# Side-chain replacements in a nanobody against a DUF6968 protein

The target was a DUF6968 domain-containing protein from Pseudomonadota.

Target sequence: MSTEQDDFQVSLERRLKVQRNPDSIVDIIIQIGYPKWTEPDIEARCPVAIRGDLGRVSDIAGIDPIDAMKNALTFVETYLKQKDSQTKVLWPDGESYF

Starting nanobody, numbered sequentially along the chain: QVQLVESGGGLVQAGASLRLSCAASGSIFTNPMLFSGWYRQAPGKQRELVAAIRIRDGIANYADSVKGRFTISRDRAKNMVYLQMNSLKPEDTAVYYCNFKSYRGGRWEESWGQGTQVTVSS

Co-folded model of the target and the binder:
Amino acid sequence: MSTEQDDFQVSLERRLKVQRNPDSIVDIIIQIGYPKWTEPDIEARCPVAIRGDLGRVSDIAGIDPIDAMKNALTFVETYLKQKDSQTKVLWPDGESYF
Amino acid sequence: QVQLVESGGGLVQAGASLRLSCAASGSIFTNPMLFSGWYRQAPGKQRELVAAIRIRDGIANYADSVKGRFTISRDRAKNMVYLQMNSLKPEDTAVYYCNFKSYRGGRWEESWGQGTQVTVSS
Repeated sequence: MSTEQDDFQVSLERRLKVQRNPDSIVDIIIQIGYPKWTEPDIEARCPVAIRGDLGRVSDIAGIDPIDAMKNALTFVETYLKQKDSQTKVLWPDGESYF
Repeated sequence: QVQLVESGGGLVQAGASLRLSCAASGSIFTNPMLFSGWYRQAPGKQRELVAAIRIRDGIANYADSVKGRFTISRDRAKNMVYLQMNSLKPEDTAVYYCNFKSYRGGRWEESWGQGTQVTVSS
């Protein structure tokens, strides 16, 4: 995976914060791209990035574009839940995300 | 890291059948976001996806060039994915690779086998 060319057209975005300890709060941005067939009628992919954190990840696979988007959203929620168990994921106003 | 081992390749005559197997290490088949596929690569050509399957429920898609001749399937209890190849043609000659795509350990990952050779003589 190359990170130097990691732009994609963003379809959905959510801004959050991560508090690693009382003195370390950083911004992250969840970005979901447009799902599309990458192998016509066989497989689709959906771009995902967690800017300020995981960065751009491998495009998320699905058996069609809707499935790829569903899997992308599931990936993000699962990742954030795991991150919240180790640090604190917050809305921009400081309220707990979970 | 998931390890994948393909088997079942060989040299056959046109019109014959072969069944490829892909054994996966670990308990990855319990992952609800697990996808697998068979790719093939002939000399001098790009690797192409010929069949894909969503492991959770077995829904599968195929390239036009193999529809009606190839069937991808999985056995969740044995951690296996299969490609049944019928009515083989010389143009099916390639190295066949199995691939798995999953969310694991907080990341979206892909894993590949080393491939198995299929040669179809006329």

Every structure and binding outcome here was predicted by computation, and none was measured.

## CDR2 and the charged contacts

The first mutant combined Arg54Thr and Asn61Ser in the binder's CDR2. Arg54 had lain against target Ile63 and formed a salt bridge with Asp67, while Asn61 had rested on target Ile42 and hydrogen-bonded to the backbone of Ile42 and Ile63. The mutant ranked far below the starting design, which remained the current lead. It had no reliable binding pose. Both shorter side chains may have fallen short of their partners, but their effects could not be separated.

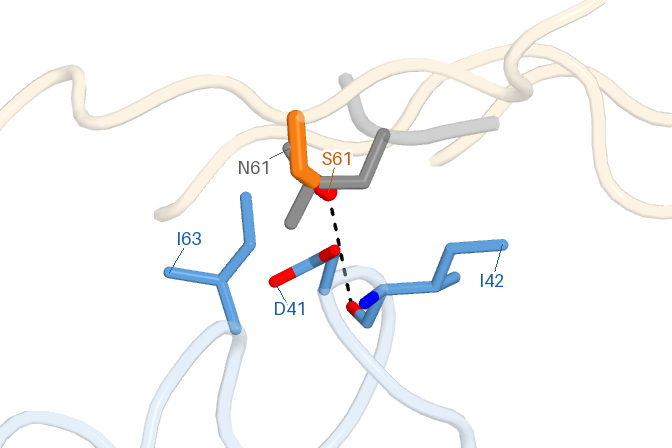
Asn61Ser beside target Asp41, Ile42 and Ile63, with the old side chain gray, the new one orange and target residues blue. These views use one predicted model apiece and draw its polar contacts as dashes; the discussion ignores those that don't recur across predictions.

Glu110Asp shortened a CDR3 side chain that had formed a salt bridge with target Arg45. This was predicted to diminish binding greatly, and the complex could no longer be modelled with confidence. Aspartate keeps the charge but is one methylene shorter, so reach probably mattered as well as charge.

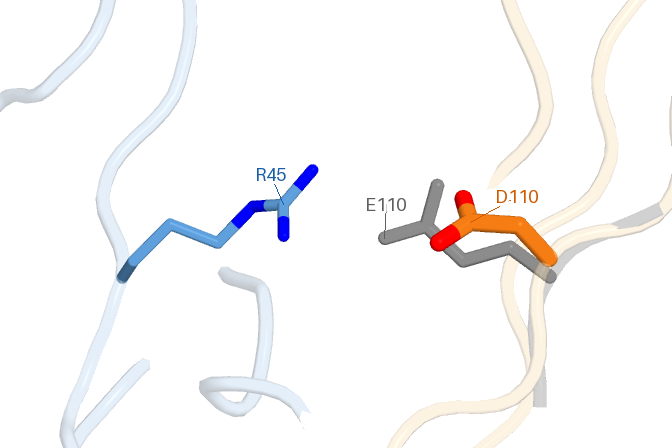
Glu110Asp near target Arg45, laid onto the current lead's pose.

Arg54His changed only the binder's arginine that had met target Ile63 and Asp67. It ranked much worse, with no dependable placement. Histidine is shorter and mostly neutral at physiological pH, which likely made it a poor partner for the aspartate.

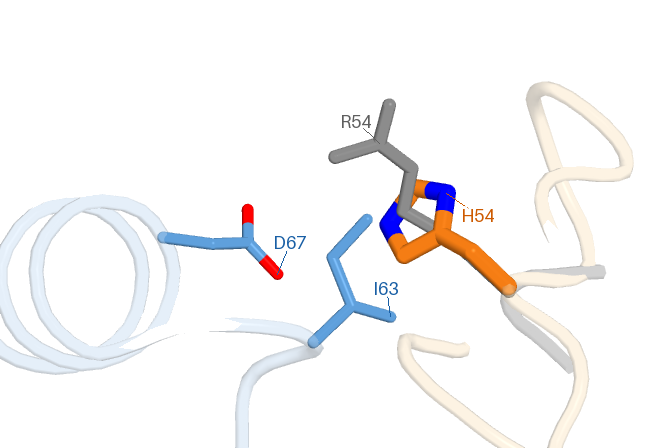
Arg54His with target Ile63 and Asp67, overlaid on the current lead's pose.

Asn61Ile removed the binder amide that had bonded to the target backbone at Ile42 and Ile63. The ranking fell steeply, and the pose became uncertain. A hydrophobic residue might seem suited to these isoleucine neighbours, but their backbone groups probably needed a polar partner.

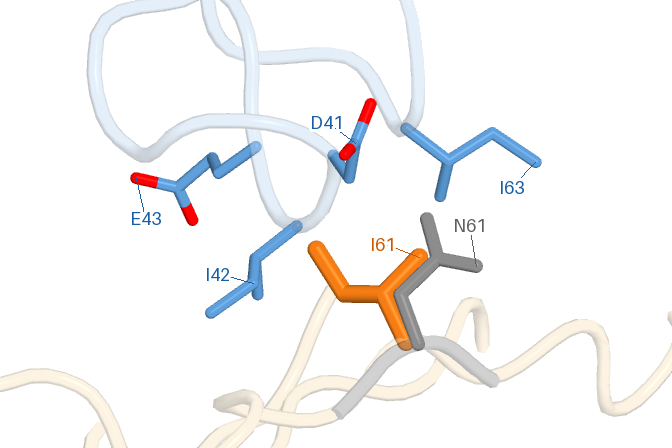
Asn61Ile among target Asp41, Ile42, Glu43 and Ile63, laid onto the current lead's pose.

## CDR1 and CDR3 between strand and helix

Trp108Asp replaced a CDR3 ring that had covered target Ser58, Ile60, Ala61 and Phe75 and hydrogen-bonded to the backbone of Asp59. This mutant ranked lower and gave no trustworthy complex. A small acid was presumably ill suited to a largely nonpolar patch beside a target aspartate.

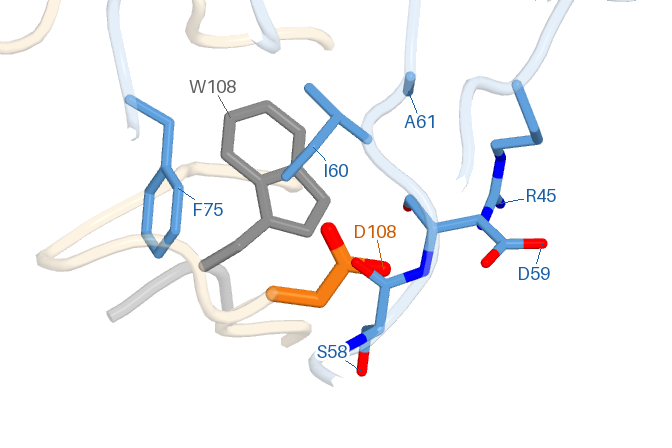
Trp108Asp near target Ser58, Asp59, Ile60, Ala61 and Phe75, overlaid on the current lead's pose.

The next mutant carried Met33Leu, Ala52Ile, Lys101Asp and Gly106Trp. In CDR1, Met33 had touched Asn71 and Thr74 on the target's helix, and in CDR2, Ala52 had grazed Ile42. In CDR3, Lys101 had lain against target Glu43 and Arg45, forming a salt bridge with the former, while Gly106 had brushed Leu54, Phe75, Tyr79 and Gln82. Together the replacements ranked worse, and no clear pose emerged. Charge reversal beside Glu43 and added bulk were both plausible causes.

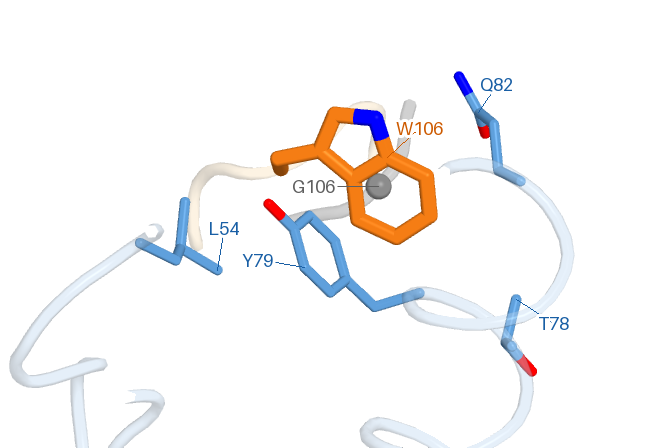
Gly106Trp with target Leu54, Thr78, Tyr79 and Gln82.

Asn61Arg and Trp108Lys put positive charges in place of the binder amide at target Ile42 and Ile63 and the ring over Ile60, Ala61 and Phe75. Predicted binding diminished sharply, leaving the docking unresolved. Arginine may have been too long for the backbone hydrogen bonds, and lysine lacked a broad ring face, so either could have been responsible.

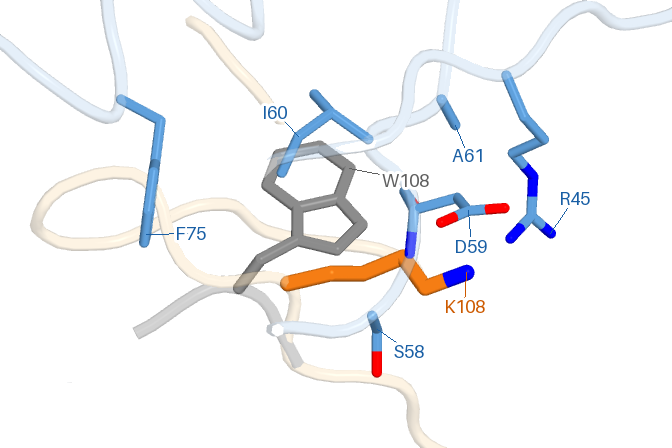
Trp108Lys near target Asp59, Ile60, Ala61 and Phe75, laid onto the current lead's pose.

Met33Leu was then paired with Phe35Tyr in CDR1. The methionine had contacted target Asn71 and Thr74, and the phenylalanine had sat against Gly62, Ile63 and Asn71. The pair ranked lower, without a credible pose. Tyrosine's hydroxyl may have lacked room or a partner, though this mutant did not isolate it.

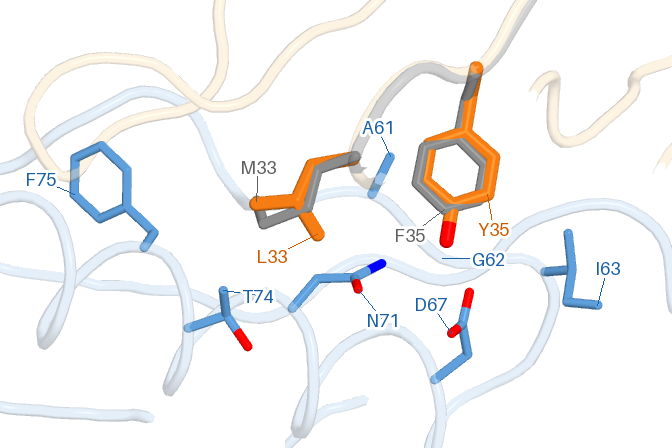
Phe35Tyr and Met33Leu near target Gly62, Ile63, Asn71 and Thr74, overlaid on the current lead's pose.

Another mutant joined Arg54Trp, Tyr103Ser, Gly105Tyr and Trp108Phe. Arg54 had paired with target Asp67, and Trp108 had spanned the patch around Ile60. In CDR3, Tyr103 had touched target Phe75 and Thr78 and hydrogen-bonded to Gln82, which Gly105 had only skimmed. This combination ranked far worse and could not be placed reliably. Losing Arg54 was a likely contributor, given the result with histidine alone.

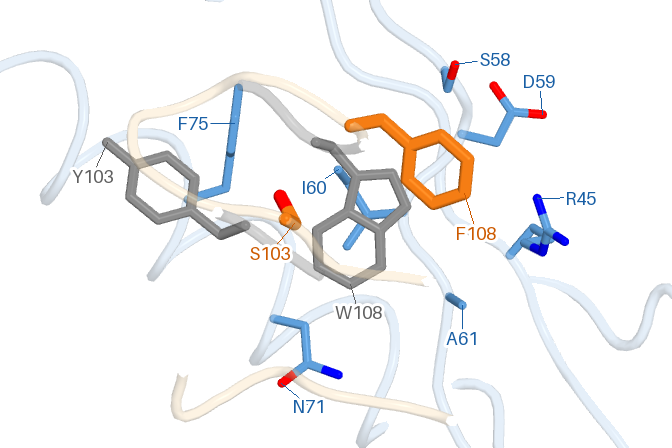
Trp108Phe and Tyr103Ser near target Ile60, Ala61, Asn71 and Phe75, laid onto the current lead's pose.

Met33Leu next appeared with Trp108Tyr, altering the binder's contact with target Asn71 and Thr74 and its ring against Ser58, Asp59, Ile60, Ala61 and Phe75. This mutant ranked higher and became the current lead. Leu33 kept the helix contacts and also reached Phe75, while Tyr108 rested only on Ser58. Leucine may have fitted the helix more closely, but it had also appeared in lower-ranked mutants, and neither replacement could be credited alone.

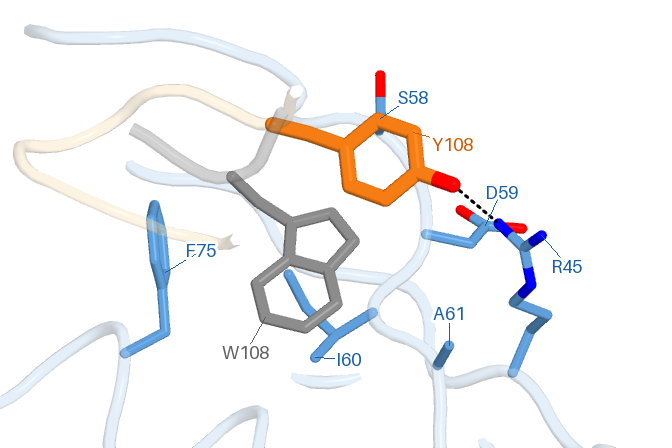
Trp108Tyr with target Ser58, Asp59, Ile60, Ala61 and Phe75.

## The CDR3 loop and its neighbours

Tyr103Ala trimmed a binder ring that, in the current lead, touched only target Phe75. The replacement was predicted to boost binding and was carried forward. Alanine still met Phe75, and the binder's Tyr108 gained a backbone hydrogen bond to target Ser58. Removing bulk may have let the loop settle closer to the target.

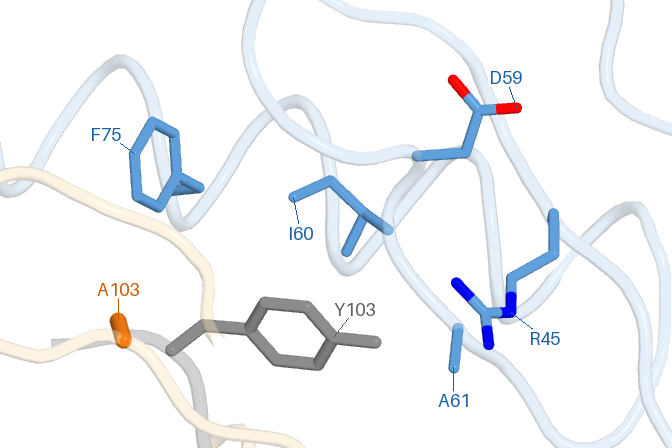
Tyr103Ala with target Asp59, Ile60, Ala61 and Phe75.

Gly106Arg added a long side chain where the binder had only grazed target Leu54, Phe75 and Tyr79. It ranked far lower. The arginine lay against Leu54 and Tyr79, formed a salt bridge with Asp53 and made a backbone hydrogen bond to Gln82, but it also approached the target's positive Lys83. That repulsion, or the loss of glycine's flexibility in this version of the loop, may have outweighed the new contacts.

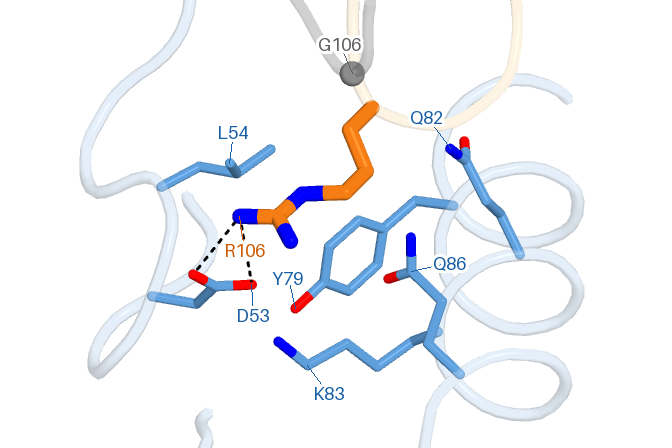
Gly106Arg with target Asp53, Leu54, Tyr79, Gln82 and Lys83.

Phe35Tyr, Gly106Asp, Tyr108Asp and Glu110Met were tried together. Phe35 had covered target Ala61, Gly62 and Ile63, and Gly106 had lightly touched Leu54, Phe75 and Tyr79. Tyr108 had lain along target Ser58 to Ile60, with hydrogen bonds to Ser58 and Ala61, and Glu110 had paired with Arg45. The mutant ranked much worse, and its pose was uncertain. Losing both the ring at 108 and the salt bridge probably contributed, consistent with the earlier single replacements.

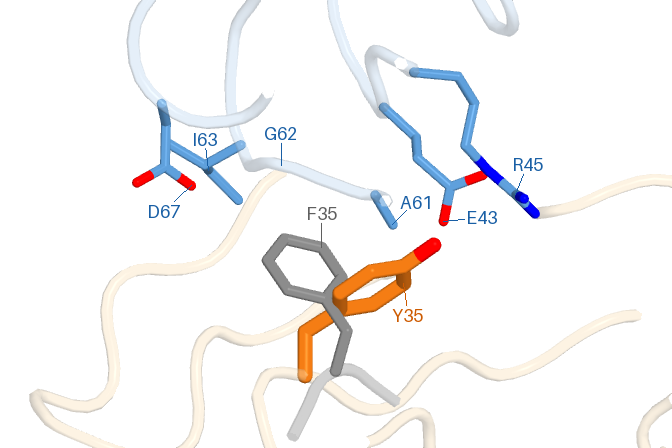
Phe35Tyr near target Ala61, Gly62 and Ile63, overlaid on the current lead's pose.

A further mutant combined Phe35Ile, Ser102Tyr, Gly106Arg and Arg107Leu. Phe35 had rested on target Ala61 through Ile63, and Ser102 had made no consistent contact. Gly106 had brushed target Leu54, Phe75 and Tyr79, and Arg107 had skimmed Phe75. This set ranked better and became the current lead.

Ile35 retained Ala61 and Gly62, Tyr102 still had no regular partner, and Leu107 remained marginal at Phe75. Tyr108 gained contact with target Ala61 but lost its backbone bond to Ser58. Arg106 lay against Leu54 and Tyr79, now without the close approach to Lys83. Since Gly106Arg alone had ranked far lower, the accompanying replacements may have given it a more suitable setting, though none was isolated.

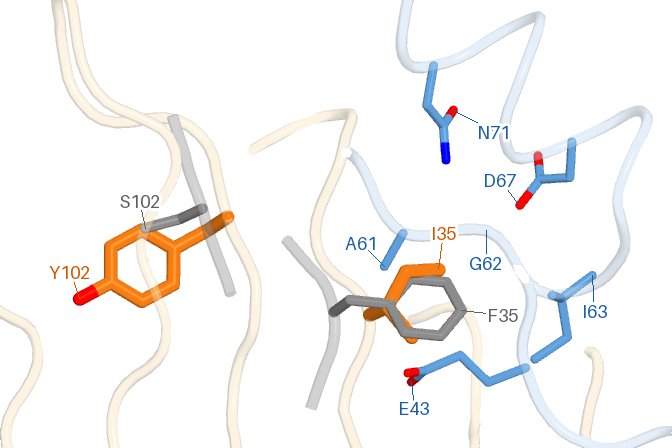
Phe35Ile and Ser102Tyr with target Glu43, Ala61, Gly62 and Ile63.

## The target's strands and the adjoining helix

Leu33Ile and Lys101Asp changed the binder's contact with target Asn71, Thr74 and Phe75 and the lysine that had touched Glu43, Arg45 and Ala61. The pair was predicted to diminish binding substantially. Ile33 kept the same partners. Asp101 formed a salt bridge with Arg45 but now faced a like charge at Glu43. Elsewhere, binder Arg106 lost Leu54 and Tyr79, and Tyr108 lost Ile60. The charge reversal may have displaced CDR3, although a contribution from isoleucine could not be excluded.

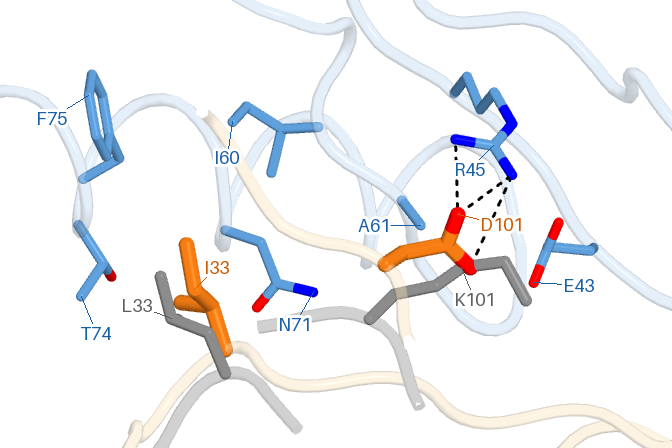
Lys101Asp and Leu33Ile with target Glu43, Arg45, Asn71, Thr74 and Phe75.

Glu110Trp exchanged the binder's salt-bridge partner for target Arg45 for a large ring. It ranked far worse, with no convincing pose. Tryptophan can stack against arginine, but the variants at this position all suggested a need for a carboxylate with glutamate's reach.

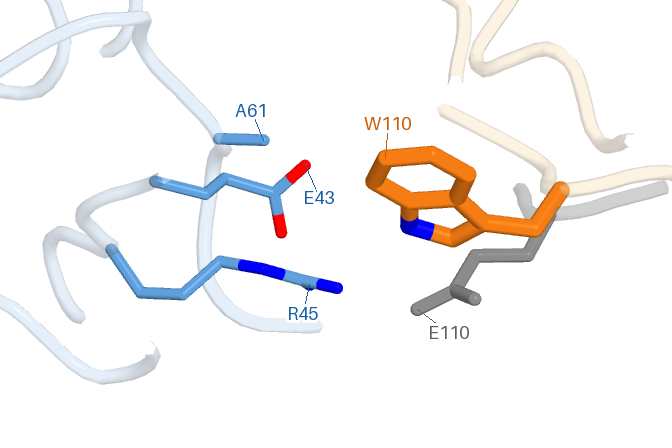
Glu110Trp near target Glu43, Arg45 and Ala61, laid onto the current lead's pose.

Asn61Val replaced the binder amide that had nestled against target Ile42 and Ile63 and bonded to their backbone. The mutant ranked much lower and lacked a dependable pose. Like isoleucine, valine offered no side-chain hydrogen bond, which was the likely problem.

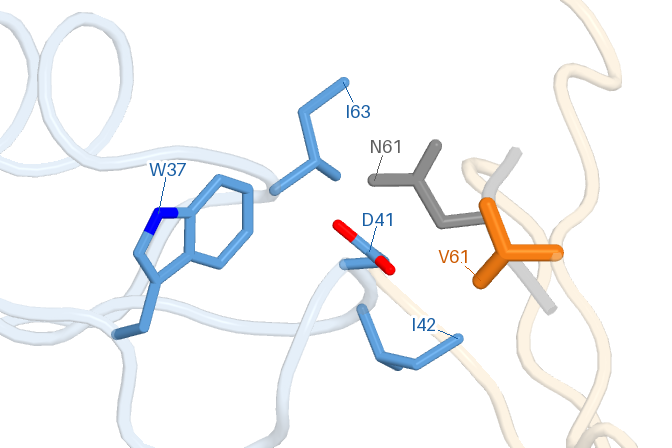
Asn61Val with target Trp37, Asp41, Ile42 and Ile63.

Asn61Ser was combined with Tyr108Trp. Asn61 had linked the target backbone at Ile42 and Ile63, while Tyr108 had lain along Ser58 to Ala61 and hydrogen-bonded to the backbone of Ala61. This mutant ranked worse. Ser61 held on to Ile42 but lost Ile63. Trp108 touched Ser58, Ile60 and Ala61 and bonded to the backbone of Asp59 instead, and binder Ile35 lost Ala61. Serine's shorter reach and the larger ring may both have loosened the fit.

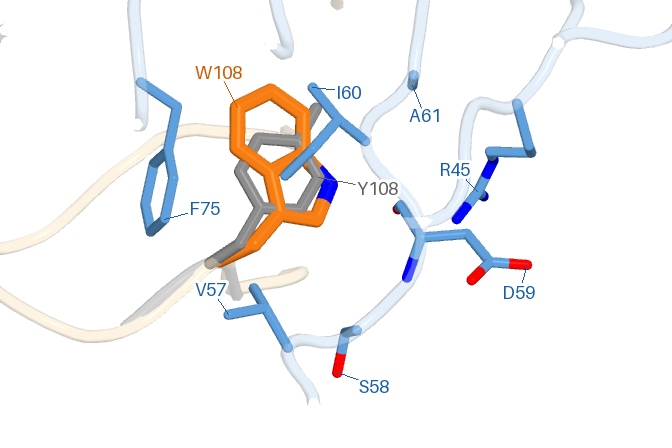
Tyr108Trp with target Ser58, Asp59, Ile60, Ala61 and Phe75.

## The interface as a whole

The best design carried Met33Leu, Phe35Ile, Ser102Tyr, Tyr103Ala, Gly106Arg, Arg107Leu and Trp108Tyr. It ranked far higher than the start, and its interface was predicted with confidence.

Final nanobody: QVQLVESGGGLVQAGASLRLSCAASGSIFTNPLLISGWYRQAPGKQRELVAAIRIRDGIANYADSVKGRFTISRDRAKNMVYLQMNSLKPEDTAVYYCNFKYARGRLYEESWGQGTQVTVSS

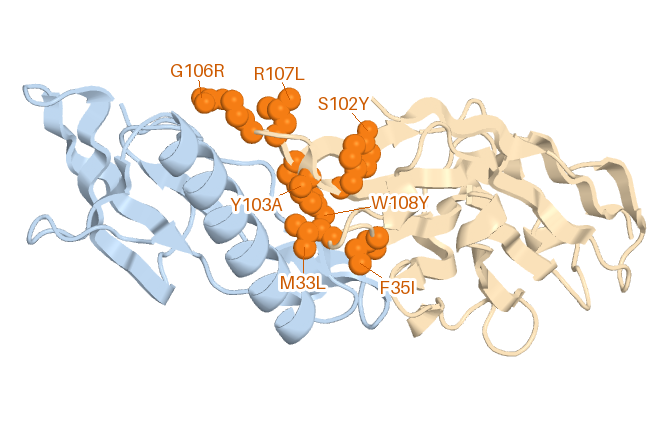
The whole final complex, with the target pale blue, the binder pale orange and side chains differing from the start as orange spheres.

The predictions favored preserving the binder's polar anchors: Asn61 for the target backbone at Ile42 and Ile63, Arg54 for Asp67, and Glu110 for Arg45. Lys101 opposite target Glu43 was also favored, although it was only replaced in combinations. Binder Arg56 paired with Asp67 too, while Leu49 contacted target Glu39, Ile42 and Glu43, and Ile59 met Ile63. These last three binder positions were never varied.

Around those anchors, the predictions favored modest nonpolar side chains: Leu33 against the target helix, Ile35 over Ala61 and Gly62, and a small Ala103 at Phe75. Position 108 appeared to need an aromatic ring along target Ser58 to Ala61, with tyrosine in the best design. Arg106 against target Leu54 and Tyr79 was favored only with its accompanying replacements.

The predictions argued against hydrophobic residues at binder position 61, shortening or removing the charged side chains at 54 and 110, and placing a charge at 108. More tentatively, they disfavored aspartate at 101 and tyrosine at 35.